User: An exposed phenylalanine sits on a helix at this site on endoribonuclease YbeY from Planctomycetaceae. How does an 87-residue minibinder fit around it?

The target sequence: MIDIEITDHQSIASIDPKPIQTLLKHVFETEGFPEAEISIALVDNQQIHKVNRDFLNHDYPTDVISFVLNGSEDSVSHNHDHADPDFPEPLIGEVIVSVETAAGMAAENNWCIASEVLLYCLHGSLHLCGYDDLVASERNRMRERERFYLLPLGLDPQVDPSD

The starting binder: QKKLSNLSLLFRIGAKLKGKNFLVFLIQLIESYDPKKKTFSEEVINEVKKVAKKLGIKFKSDEEINEALREVLEGGYKEELRKRIKQ

In silico complex, binder last:
Amino acid sequence: MIDIEITDHQSIASIDPKPIQTLLKHVFETEGFPEAEISIALVDNQQIHKVNRDFLNHDYPTDVISFVLNGSEDSVSHNHDHADPDFPEPLIGEVIVSVETAAGMAAENNWCIASEVLLYCLHGSLHLCGYDDLVASERNRMRERERFYLLPLGLDPQVDPSD
Amino acid sequence: QKKLSNLSLLFRIGAKLKGKNFLVFLIQLIESYDPKKKTFSEEVINEVKKVAKKLGIKFKSDEEINEALREVLEGGYKEELRKRIKQ
Repeated sequence: MIDIEITDHQSIASIDPKPIQTLLKHVFETEGFPEAEISIALVDNQQIHKVNRDFLNHDYPTDVISFVLNGSEDSVSHNHDHADPDFPEPLIGEVIVSVETAAGMAAENNWCIASEVLLYCLHGSLHLCGYDDLVASERNRMRERERFYLLPLGLDPQVDPSD
Repeated sequence: QKKLSNLSLLFRIGAKLKGKNFLVFLIQLIESYDPKKKTFSEEVINEVKKVAKKLGIKFKSDEEINEALREVLEGGYKEELRKRIKQ
């Protein structure tokens, strides 16, 4: 069972959680996580900046941050696969998304805010699934996977700016 | 191993506070912390106590709570949390 909870901690825009929940349930199923408990928090730039600064040494806001709660500290220690298909542990993870950053980028990219928020939720969820984007090959794979999920919805994500 | 167990308990506590999200809890801790006194607000301490009681987690005192939360922002738990955070 995949449980996607969305909570709202901002007043920038009204965001319908249902399209996000529908997409992300499909994403986690497709990526091999048939059991997941995911919390998405919609925040503003001031809120997400605090985490980015204090834990990632980035003294600026960002679009999305994700956090893996399970499966114990050992499973995130880089020497384990994310899931054992014979004995699956549920994926327990969290994503915070800046609706304020989404509003700014939507205006620049001729997208609506809801589509930009959806992209950020997808990006954070792919991190929870084990995708990364620290080097160019990983970024390309992440971008290709984002397009895979968004193109059927009529959305073609533009990756801008360059990292 | 007791440190890692305590961090797991803090995850459970944070996930039950207001945002139902540990990262939102981290934001509250950052906002509440007084680095000169090395303490968190009475409001945060009391919220942690309420949730801990519901979860059957026992702290000996308010100062034990302050010490555990301080480890999140300035101590050994901070580096462990960094490993779990992605952009």

Model: All structures and binding effects here are computed, and none is measured. That residue is the target's Phe55, which is met by the binder's second, fourth and fifth helices. The start of the second helix and the loop before it lie against target strands carrying Ser39, Phe67 and Glu94, while the binder's tail reaches the target's His127.

User: What comes of changing binder valine 24 to isoleucine, valine 72 to leucine, arginine 82 to isoleucine and isoleucine 85 to valine?

Model: This step is predicted to destabilize the complex greatly. In the fifth helix, Ile82 cannot make arginine's hydrogen bond to the backbone of target Phe55, and the shorter Val85 no longer reaches that residue. Ile24 also loses its packing against target His9. A looser hold on Phe55 may matter, though no edit is isolated.

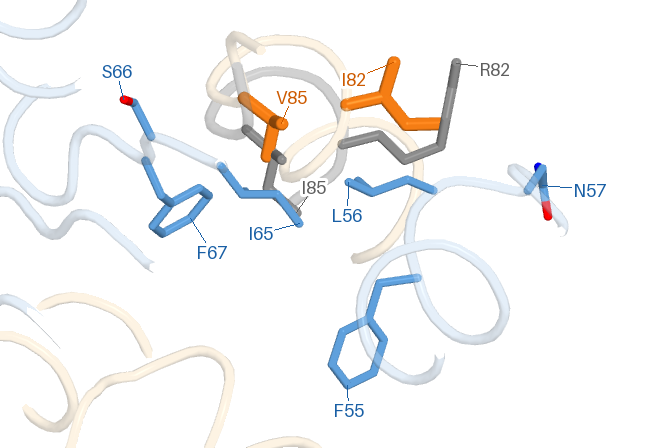
Isoleucine 85 to valine and arginine 82 to isoleucine near target Phe55, Leu56 and Phe67, with old side chains gray, new ones orange and target residues blue. Here and below, any dashes link polar atoms that lie close in one sampled model; the text follows the consensus of the predictions, so the two can differ.

User: And leucine 26 to tyrosine?

Model: It is computed to be strongly unfavorable. This second-helix position still meets target Phe55 and adds Asp54, but binder Leu73 comes away from Phe55 and binder Gln87 loses its hydrogen bond to target His58. The larger ring may crowd its neighbors.

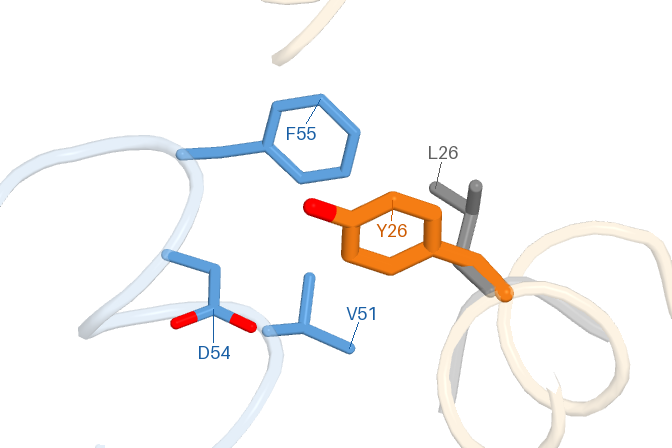
Leucine 26 to tyrosine beside target Val51, Asp54 and Phe55.

User: What about asparagine 21 to arginine?

Model: The predicted effect is strongly negative, and the binder can no longer be placed reliably. In the loop before the second helix, Asn21 hydrogen-bonds to the side chain and backbone of target Ser39 and rests against Ala41 and Glu94. Arginine is probably too long for that arrangement.

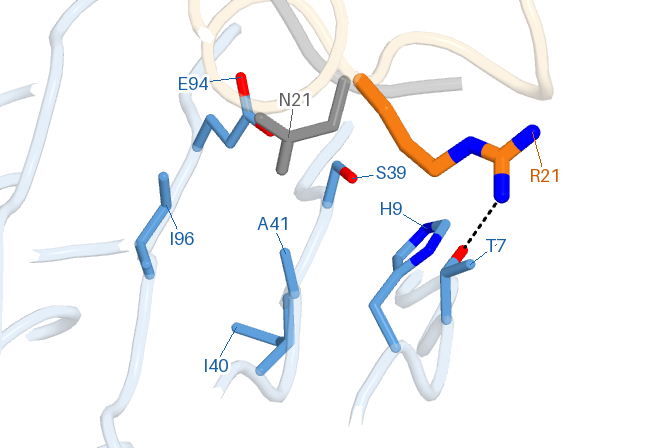
Asparagine 21 to arginine among target Ser39, Ala41 and Glu94.

User: How does lysine 78 to tyrosine fare?

Model: It is predicted to impair binding severely, with no dependable bound structure. From the fifth helix, Lys78 lies along target Phe55 and hydrogen-bonds to the backbone of Asp54. A rigid ring presumably cannot do both jobs as a flexible, amine-tipped chain can.

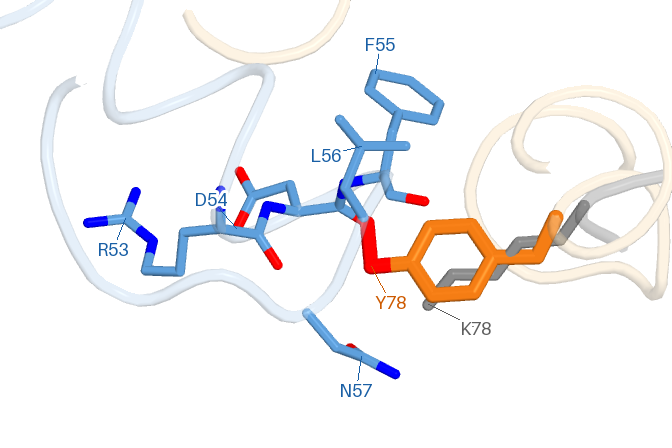
Lysine 78 to tyrosine near target Asp54 and Phe55.

User: Suppose glycine 19 goes to glutamine, lysine 20 to arginine, arginine 82 to tyrosine and glutamine 87 to histidine.

Model: Together they are computed to be very unfavorable. Binder Arg20 gains a salt bridge to target Glu5, but Gln19 lacks glycine's backbone hydrogen bond to target Thr7, and Tyr82 shifts its packing from target Phe55 to Leu56. At the tail, His87 keeps hydrogen bonds to target Asn52 and His58 but drops Thr62. Binder Ile30 and Lys78 also lose contacts with target Asp54, so the cost may be spread widely.

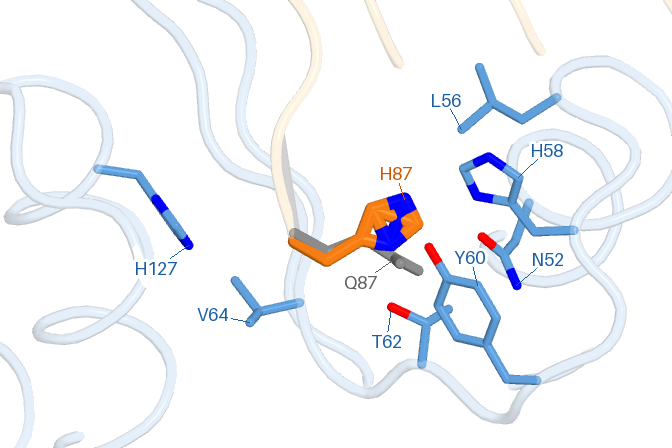
Glutamine 87 to histidine among target Asn52, His58, Tyr60 and His127.

User: What does isoleucine 85 to leucine do?

Model: It is predicted to stabilize the complex, and it joins the parent sequence, the best design so far, on which later edits are made. This tail residue keeps its contacts with target Phe55, Leu56 and Phe67 and adds Ile65. Branching one carbon farther from the backbone seems to suit this hydrophobic hollow.

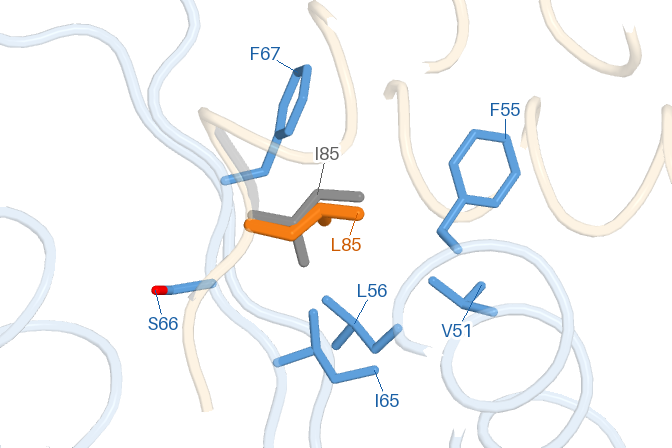
Isoleucine 85 to leucine with target Phe55, Leu56, Ile65 and Phe67.

User: How about phenylalanine 22 to leucine, glutamate 31 to lysine, leucine 81 to isoleucine and leucine 85 to isoleucine?

Model: This step is predicted to impair binding greatly, and the binder's position becomes uncertain. It undoes the previous edit while altering binder Phe22 and Leu81, which both lean on target Phe67. It also puts a positive charge where Glu31 pairs with target Lys50. Poorer packing and repulsion are both plausible causes.

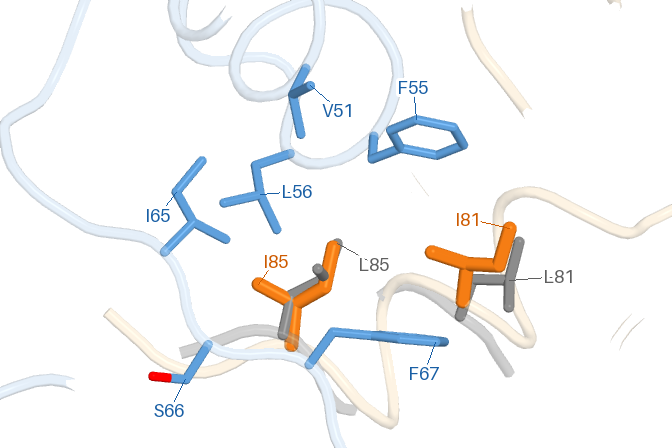
Leucine 85 to isoleucine and leucine 81 to isoleucine near target Phe55 and Phe67.

User: And glycine 19 to asparagine?

Model: The predicted effect is negative. In the current parent sequence this loop glycine only grazes target Thr7 and His9, as does asparagine, so the contacts do not explain the result. The loop may prefer glycine's flexibility.

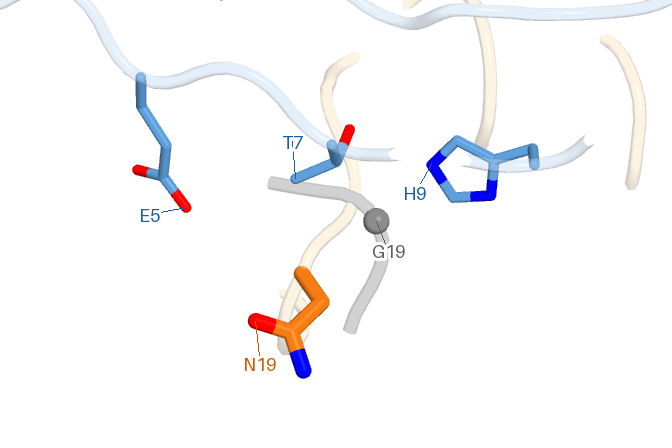
Glycine 19 to asparagine beside target Glu5, Thr7 and His9.

User: What follows from asparagine 6 to phenylalanine, valine 24 to alanine, isoleucine 30 to tyrosine and arginine 84 to glutamate?

Model: The set is predicted to destabilize the complex markedly, leaving no trustworthy placement. In the parent sequence, Val24 touches target His9, Ile30 meets target Lys50 and Asp54, and Asn6 has no lasting contact. Binder Arg84 hydrogen-bonds to the target backbone at Val68, Leu69 and Gly71. A glutamate side chain cannot donate such bonds, which may be part of the cost.

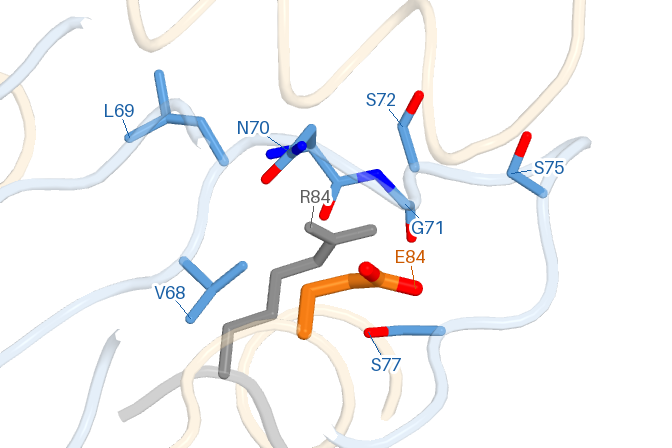
Arginine 84 to glutamate near target Val68, Leu69 and Gly71, with the variant laid onto the earlier design's pose.

User: What about serine 8 to lysine?

Model: It is computed to be favorable and is carried forward. In the first helix, serine only brushes target Ser72 and Glu73, whereas lysine lies against Leu69, probably through its long hydrocarbon stem. Binder Arg84 also gains packing against target Val68.

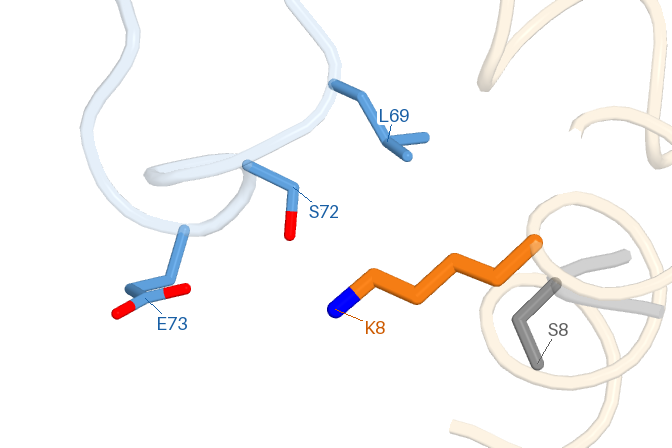
Serine 8 to lysine with target Leu69, Ser72 and Glu73.

User: And asparagine 21 to methionine?

Model: That is predicted to impair binding sharply. Methionine touches target Ala41, Glu94 and Ile96, but the hydrogen bonds to Ser39 vanish, and binder Lys8 and Phe11 leave target Leu69. Taken with the arginine result, this suggests the position needs a short polar side chain.

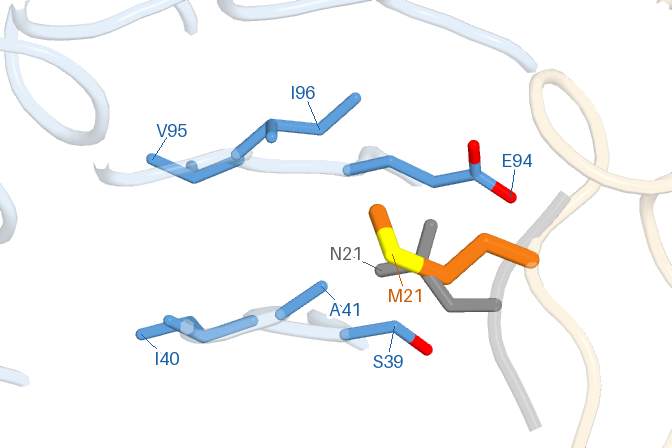
Asparagine 21 to methionine among target Ser39, Ala41, Glu94 and Ile96.

User: How does arginine 84 to valine turn out?

Model: The predicted effect is large and negative. At the end of the fifth helix, valine still touches target Phe67 but loses both the packing and the backbone-to-backbone hydrogen bond with Val68. The first helix sheds contacts too. Arginine's reach may help hold the two backbones together.

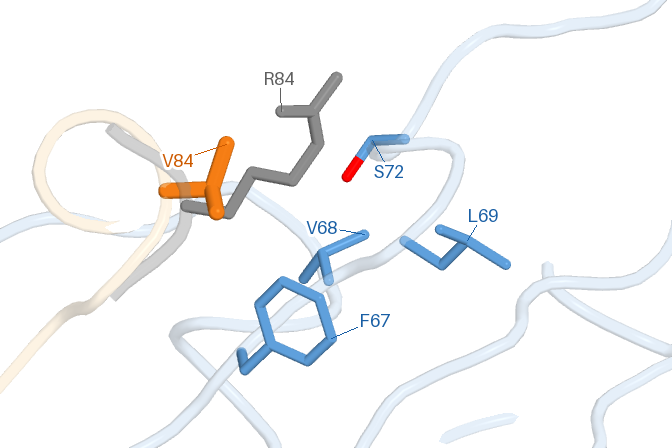
Arginine 84 to valine beside target Phe67, Val68 and Leu69.

User: Consider phenylalanine 22 to isoleucine, valine 24 to aspartate, isoleucine 30 to phenylalanine and lysine 78 to glutamine.

Model: This step is computed to be highly unfavorable, and no bound arrangement is convincing. It removes the ring that meets target Phe67, puts a charge where valine rests on target His9, and alters binder residues 30 and 78, which both contact target Asp54. Any of these could contribute.

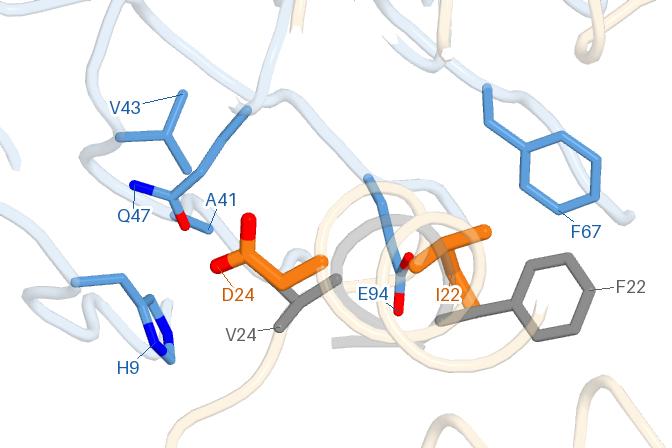
Phenylalanine 22 to isoleucine and valine 24 to aspartate near target His9, Phe67 and Glu94, with the variant laid onto the earlier design's pose.

User: What of lysine 8 to glycine, alanine 15 to arginine, glutamate 31 to serine and leucine 73 to methionine?

Model: They are predicted to improve binding, and all four enter the parent sequence. In the first helix, Ala15 hardly reaches target Glu94. Arginine forms a salt bridge with it, lies against target Leu69 and hydrogen-bonds to the backbone of Glu37 and Gly93. Meanwhile Gly8 gives up target Leu69, Ser31 trades the salt bridge with target Lys50 for a hydrogen bond, and Met73 only skims target Phe55. Arg15 may take over lysine's role at Leu69, but its share of the gain is not isolated.

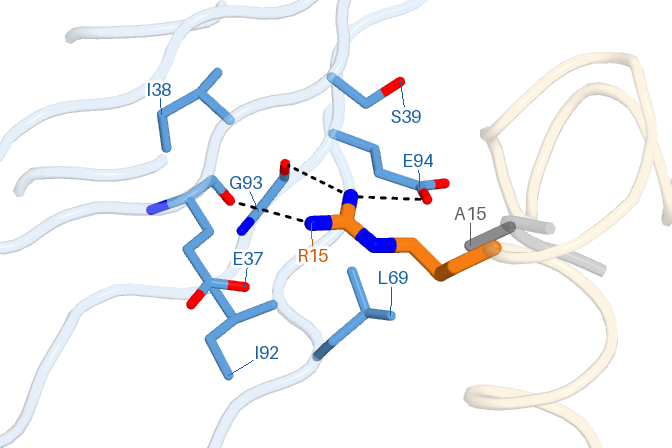
Alanine 15 to arginine with target Glu37, Leu69, Gly93 and Glu94.

User: And serine 5 to aspartate, arginine 15 to alanine, phenylalanine 22 to asparagine and leucine 23 to proline?

Model: These are predicted to destabilize the complex greatly, and the binder shifts position. None of the new residues holds a steady contact, so the Arg15 network disappears, along with the packing of residues 22 and 23 against target Phe67 and Ile96 and their backbone hydrogen bonds to Glu94. Proline has no amide hydrogen to donate, which probably contributes.

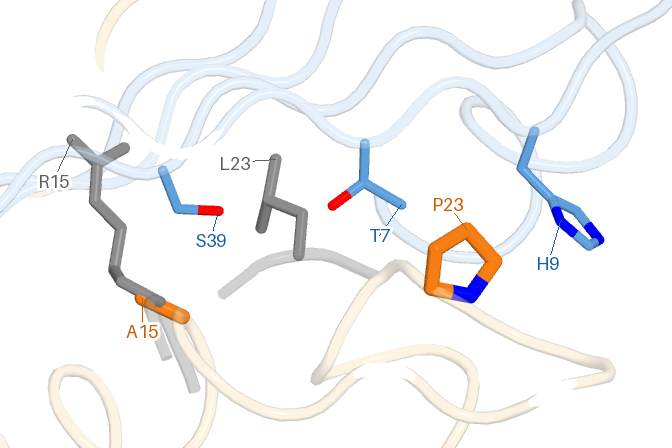
Leucine 23 to proline and arginine 15 to alanine with target Thr7, His9 and Ser39, the old binder laid onto the new pose.

User: What does isoleucine 27 to phenylalanine do?

Model: It is computed to be strongly unfavorable, with no reliable placement of the binder. Midway along the second helix, Ile27 fits against target Gln47 and Val51, where there is probably too little room for a ring.

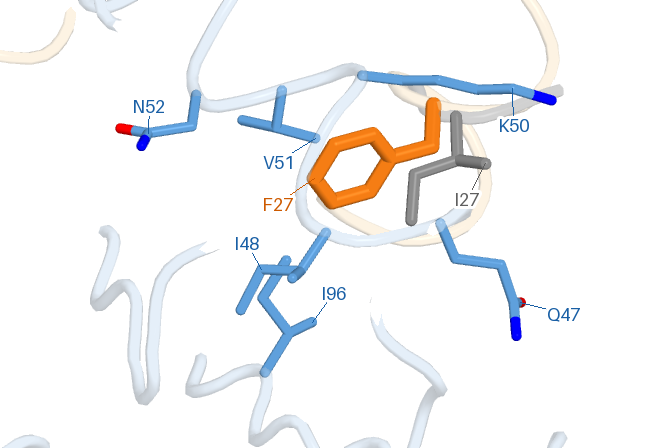
Isoleucine 27 to phenylalanine near target Gln47 and Val51, with the variant laid onto the earlier design's pose.

User: Which design comes out best?

Model: It carries serine 8 to glycine, alanine 15 to arginine, glutamate 31 to serine, leucine 73 to methionine and isoleucine 85 to leucine. Together these are predicted to improve binding greatly over the start, and the interface is modelled with confidence.

Its sequence: QKKLSNLGLLFRIGRKLKGKNFLVFLIQLISSYDPKKKTFSEEVINEVKKVAKKLGIKFKSDEEINEALREVMEGGYKEELRKRLKQ

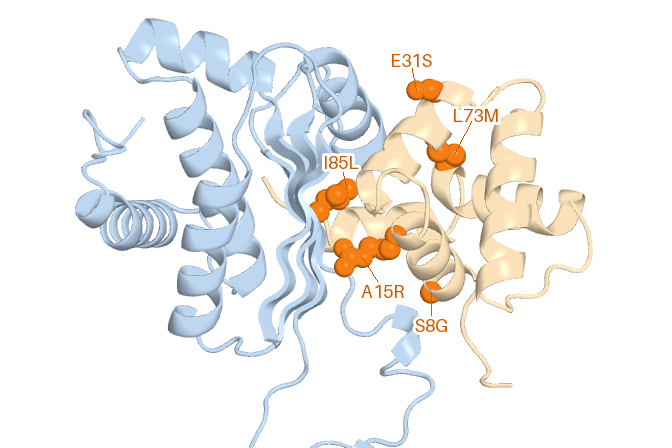
The whole final complex, with the target pale blue, the binder pale orange and side chains that differ from the start as orange spheres.

User: So what does this target want from a binder?

Model: The predictions favor closely fitted hydrophobic side chains around target Val51, Phe55 and Phe67: phenylalanine at binder positions 11 and 22, leucine at 23, 26, 81 and 85, and isoleucine at 27 and 30. Polar anchors surround them. Binder Asn21 pairs with target Ser39, while Arg15 and the backbone of residues 22 and 23 engage target Glu94. Long, basic side chains at binder positions 78, 82 and 84 reach the target's backbone.

The predictions argue against aromatic rings at binder positions 26, 27 and 78, long side chains at 21, valine at 84 and asparagine at 19. Proline at 23 also looks risky, although it appears only alongside other edits.